The target is the bacterial ribosomal protein S18 acetylase RimI.

Target sequence: MALAVNNTPGALELINESDADRSFLERLYASTRKEELAPVPWPDAQKAEFLRTQFEAQDLHYRSHYSDTLRQLIRIDGALAGRLYVQRREHELRIVDIALLPEYRGRGIGALLLGQVLEEARAASKAVRIHVEKNNPAYRLYQRLGFNKLEEKGVYDLLEWRESTPPT

Starting binder sequence: MSYREKLIELLKELRKDDFIDFVKDVDDEEELEEKIEKVKEETDPQDPEYYFMVQLEEIVKFFRK

All structures and binding outcomes described here are computed, and none has been measured.

## Step 1: K16E

K16E is predicted to be tolerated, ranking about level with the starting binder, which remains the working design. The binder's loop residue Lys16 forms a salt bridge with target Glu36 but lies near the like-charged Arg33. Glutamate pairs with Arg33 and lies near Glu36 instead, so either charge probably balances one attraction against one repulsion.

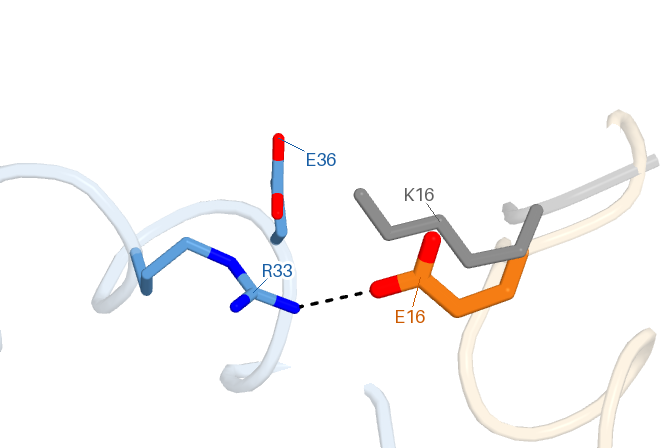
K16E beside target Arg33 and Glu36, with the old side chain gray, the new one orange and target residues blue. In every panel, a dashed line is a polar contact in that particular model; the text goes by what most predictions agree on, which may be fewer bonds.

## Step 2: D21Q/F52E

Together, D21Q and F52E are predicted to be advantageous, and both enter the working design. Binder position 21, in helix 2, has no steady target contact with either side chain. In helix 4, Phe52 rests against target Val155, whereas Glu52 rests against Tyr156. This shift does not clearly explain the gain, and neither substitution can be credited alone.

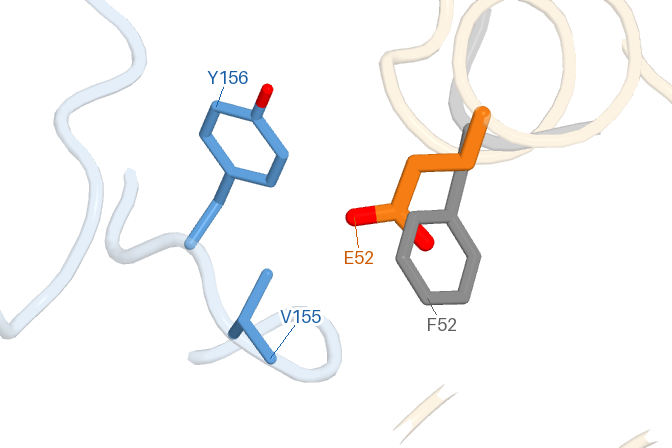
F52E with target Val155 and Tyr156.

## Step 3: E58D

Shortening a helix 4 side chain with E58D is predicted to be advantageous, and the substitution is carried forward. The binder's Glu58 only packs against target Ala57. Asp58 keeps that contact, packs against and hydrogen-bonds to target Thr53 and Gln54, and also bonds to the Gln54 backbone.

Nearby, binder Val54 gains contact with target His61, and binder Gln55 gains a backbone hydrogen bond with target Gln54. Since the charge is unchanged, the shorter side chain probably lets the two helices fit more closely.

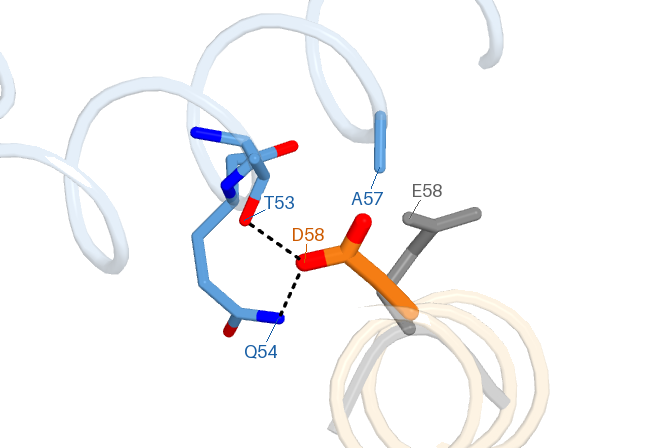
E58D with target Thr53, Gln54 and Ala57.

## Step 4: Y50N

Y50N is predicted to be severely damaging and is dropped. The binder's Tyr50, in helix 4, lies against target His61 and His65 and hydrogen-bonds to His65. Asparagine only grazes His61, and a new backbone hydrogen bond between binder Pro45 and that histidine does not compensate. The histidines appear to need the reach and broad surface of the phenol ring.

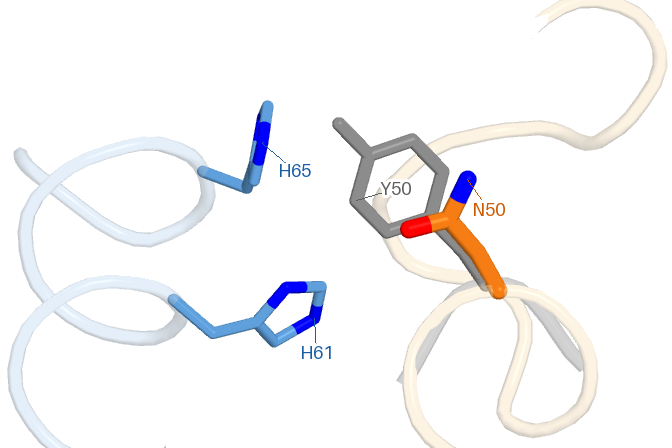
Y50N with target His61 and His65.

## Step 5: K16A/K65R

The pair K16A/K65R is predicted to be tolerated, with no real gain, and is not kept. Alanine at binder position 16 loses both the salt bridge to target Glu36 and the repulsion from Arg33. At the binder's C-terminus, Lys65 only brushes target Glu49, while Arg65 forms a salt bridge with it.

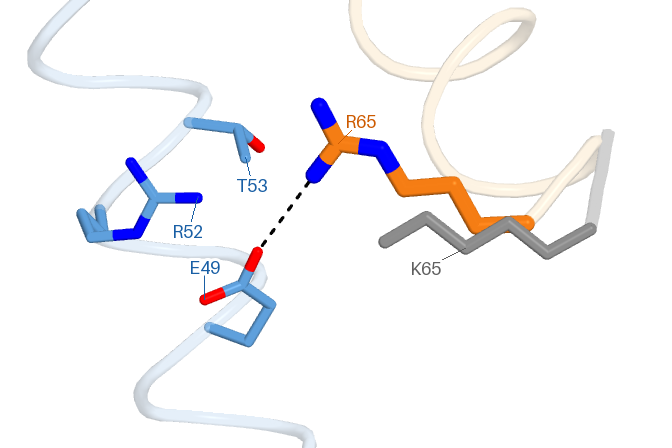
K65R with target Glu49, Arg52 and Thr53.

## Step 6: D18H/K65R

D18H/K65R is predicted to be tolerated, and the working design stays as it is. In binder helix 2, Asp18 skims target Gly154 and Val155, whereas the histidine ring packs against Val155. Binder Arg65 again pairs with target Glu49, but also approaches the like-charged Arg52. Binder Gln46 gains a hydrogen bond to target Gln87. These changes bring no net benefit.

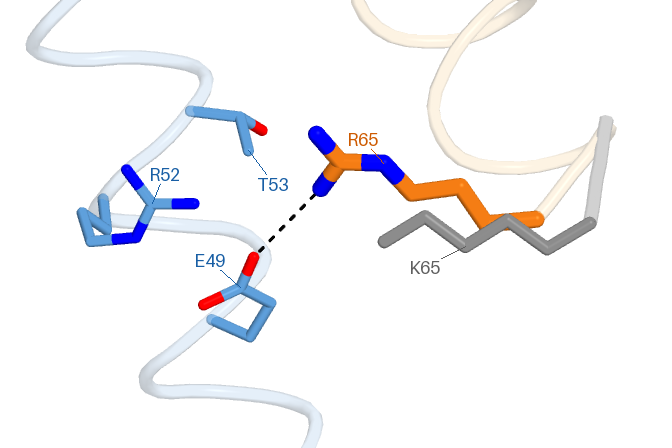
K65R with target Glu49, Arg52 and Thr53.

## Step 7: P48G/F62M

Combining P48G with F62M is predicted to be highly damaging, and both are discarded. In the working design's helix 4, Pro48 nestles against target His131, Lys153 and Tyr156, while Phe62 lies against target Gln46, Glu49 and Phe50.

The variant cannot be placed on the target with confidence, so its contacts are unknown. Replacing rigid rings with flexible residues may loosen both ends of the helix, but either substitution could be responsible.

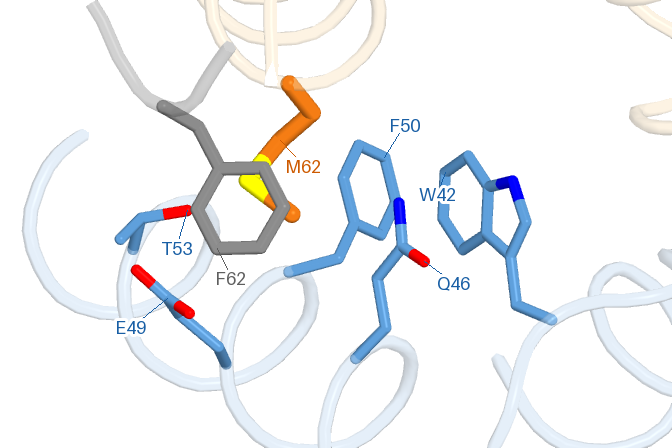
F62M with target Trp42, Gln46, Glu49, Phe50 and Thr53.

## Step 8: K65R

On its own, K65R is predicted to be tolerated, though without an improvement to carry forward. The binder's arginine turns the lysine's faint contact with target Glu49 into a salt bridge. An ion pair at a mobile, exposed chain end may be worth little because water competes for both charges.

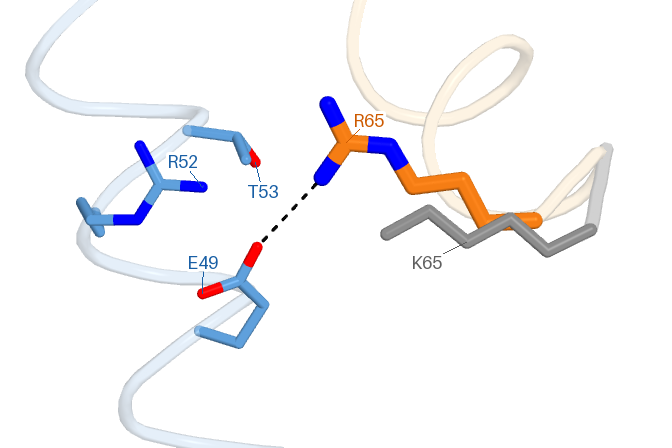
K65R with target Glu49, Arg52 and Thr53.

## Step 9: P45S/Q46F

P45S/Q46F, in the binder loop before helix 4, is predicted to be strongly damaging and is set aside. Serine keeps the proline's packing against target His65 and adds a hydrogen bond to it. Phenylalanine packs against target His65 and Tyr66 and retains the backbone bond with Tyr66, but loses the glutamine's hydrogen bonds to target Arg89 and the His65 backbone.

Losing those polar links is a plausible cause, as is a floppier loop without proline. The paired substitution cannot separate the two.

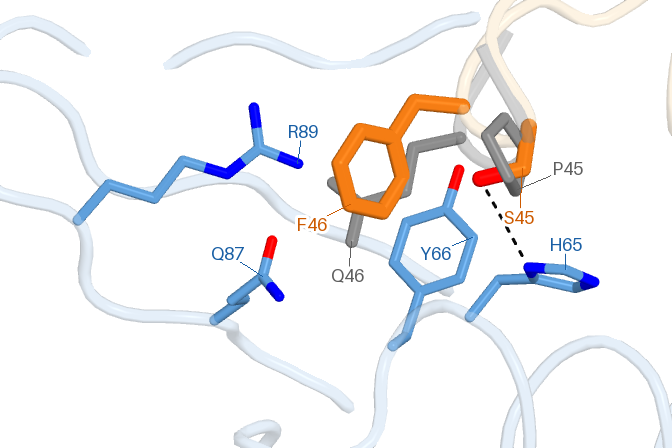
P45S and Q46F with target His65, Tyr66, Gln87 and Arg89.

## Step 10: L7V/F63L

Two smaller hydrophobic side chains, L7V/F63L, are predicted to be tolerated and leave the working design unchanged. Binder position 7, in helix 1, has no steady target contact either way. Phe63 in helix 4 also has none in the working design, while Leu63 reaches target Trp42.

The contacts of helix 1 shift. Binder Leu10 and Glu13 gain packing against target Val40, Glu13 loses its hydrogen bond to Trp42, and binder Leu14 moves from target Trp42 and Phe50 to Glu36. This helix seems able to sit in more than one comparable way.

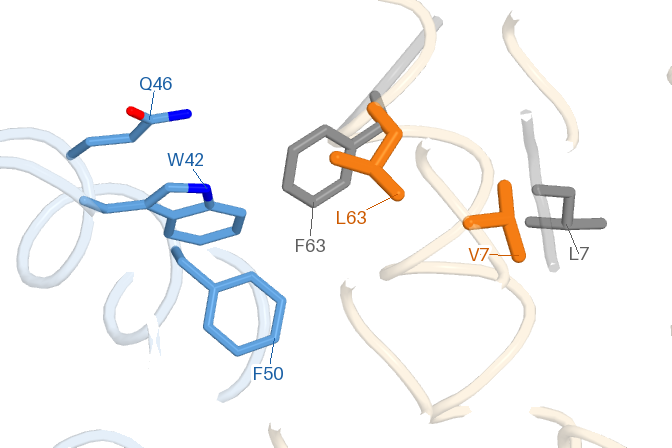
L7V and F63L with target Trp42, Gln46 and Phe50.

## Step 11: D47E/I59Y

D47E/I59Y is predicted to be damaging and is not adopted. At binder loop position 47, glutamate keeps the aspartate's salt bridge to target Lys153 but loses its packing there. In helix 4, Tyr59 retains the isoleucine's contact with target Phe50, adds packing against Gln54 and hydrogen-bonds to Arg33.

Binder Leu10 gains target Val40 and Phe50, while binder Glu13 and Leu14 lose the same contacts as in step 10, and Leu14 again meets Glu36. Those losses were tolerated before, so they do not settle the cause. Crowding by tyrosine and a looser fit at Lys153 are both possible.

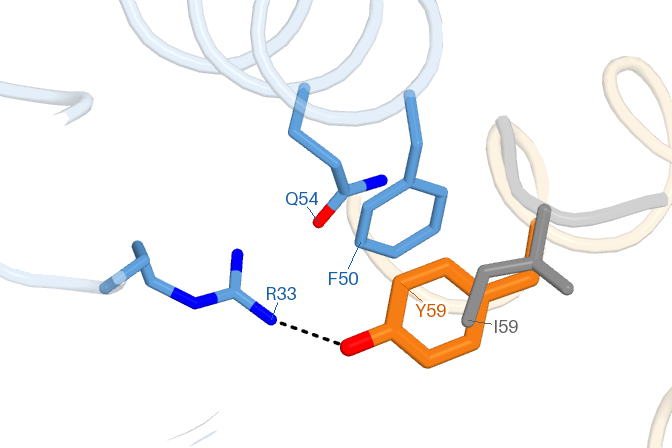
I59Y with target Arg33, Phe50 and Gln54.

## Step 12: S2T

Near the binder's N-terminus, S2T is predicted to be tolerated, with no gain, and is not retained. Neither serine nor threonine makes steady contact with the target, so the extra methyl group probably goes unnoticed.

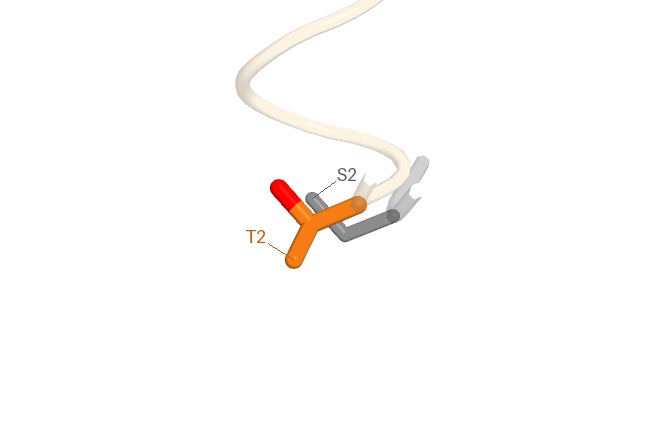
S2T, with no target residue near enough to be drawn.

## Step 13: D18H

Taken alone, D18H is predicted to be tolerated, and the working design keeps Asp18. Histidine again replaces light contact with target Gly154 and Val155 by packing against Val155. As in step 6, this added contact appears to contribute little.

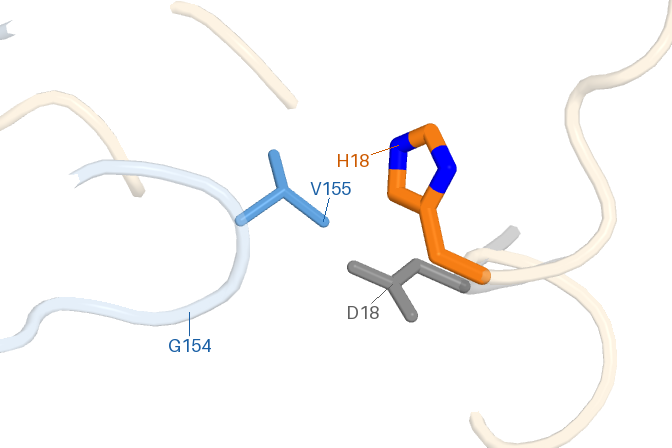
D18H with target Gly154 and Val155.

## Step 14: E13L

The helix 1 substitution E13L is predicted to be tolerated, about matching the working design without replacing it. Leucine preserves the glutamate's packing against target Pro41 but cannot hydrogen-bond to Trp42, suggesting that this bond is dispensable. Elsewhere, binder Lys65 comes near the like-charged target Arg52.

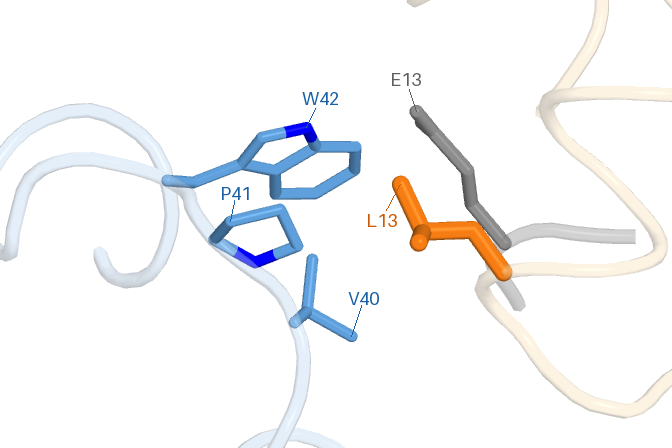
E13L with target Val40, Pro41 and Trp42.

## Step 15: R64A

Trimming a side chain with R64A is predicted to be tolerated, and the working design stands. This loop position near the binder's C-terminus has no steady target contact before or after, which probably explains why its charge is expendable.

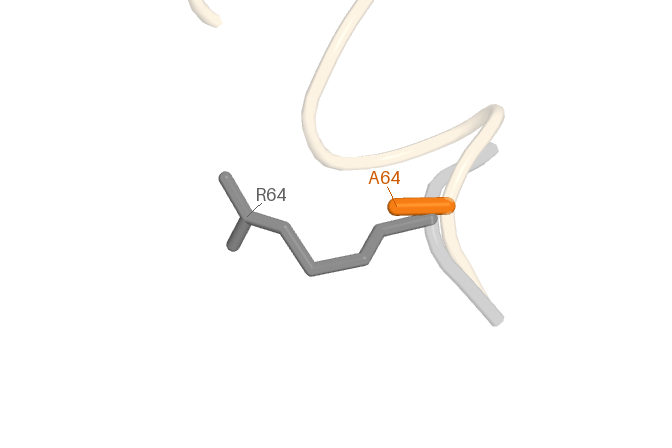
R64A, with no target residue close enough to show.

## Step 16: D27E

D27E is predicted to be tolerated, making no appreciable difference, and is not carried forward. It lengthens an acidic side chain in a binder loop, and neither version steadily touches the target.

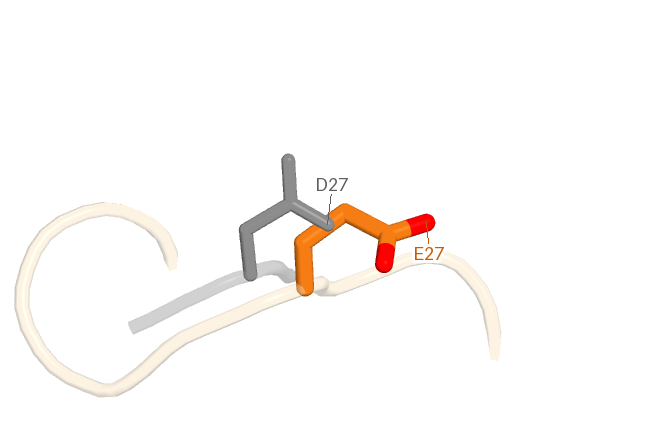
D27E, with no target residue within drawing range.

## Step 17: E13L/K65R

In combination, E13L and K65R are predicted to be tolerated, and neither is kept. The binder's Leu13 lacks the glutamate's hydrogen bond but now spreads across target Val40, Pro41 and Trp42. Binder Arg65 makes no steady contact here, suggesting that its earlier salt bridge with target Glu49 is easily broken.

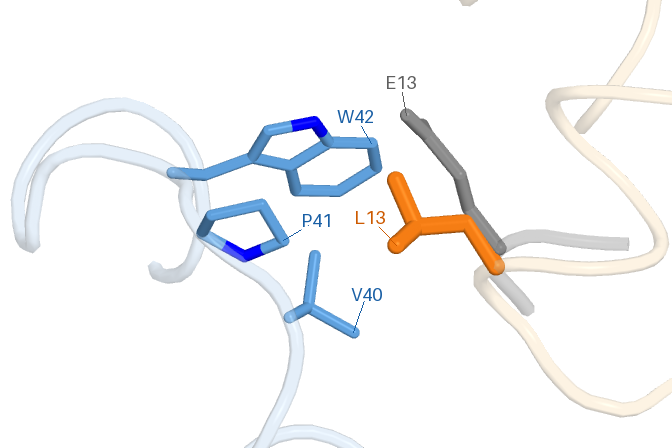
E13L with target Val40, Pro41 and Trp42.

## The resulting design

The best design overall carries D21Q/F52E/E58D. It is predicted to bind better than the starting binder, and its interface is modelled with confidence.

Final binder sequence: MSYREKLIELLKELRKDDFIQFVKDVDDEEELEEKIEKVKEETDPQDPEYYEMVQLEDIVKFFRK

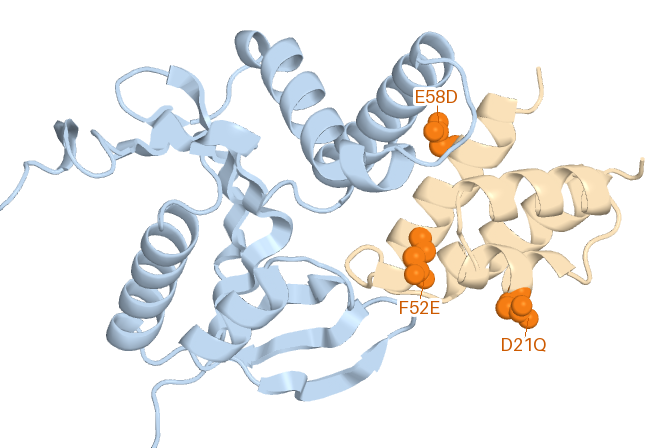
The whole final complex, with the target pale blue, the binder pale orange and the side chains that differ from the start as orange spheres.

## What the predictions favor

The predictions favor an interface built on binder helix 4 and the loop before it. The clearest preferences, each from a single substitution, are a short aspartate at position 58 for hydrogen bonds to target Thr53 and Gln54, and a large tyrosine ring at position 50 against target His61 and His65. Glu52, against target Tyr156, is favored only in company with Gln21.

Paired substitutions support keeping binder Pro45 and Gln46 for packing and hydrogen bonding around target His65, Tyr66 and Arg89. They likewise support the compact Pro48 against target His131, Lys153 and Tyr156, the acidic Asp47 at target Lys153, and the hydrophobic Ile59 and Phe62 against target Phe50. Binder Tyr51, against target Gln58 and His61, and binder Leu10 and Leu14, against target Trp42, also line the modelled interface but are untested.

Binder positions 13, 16, 18 and 65 accept the alternatives tried without predicted gain, so extra salt bridges or packing there seem to offer little. The predictions argue against shrinking Tyr50 to a small polar residue, against giving up both rings at positions 48 and 62, and against the pairs P45S/Q46F and D47E/I59Y.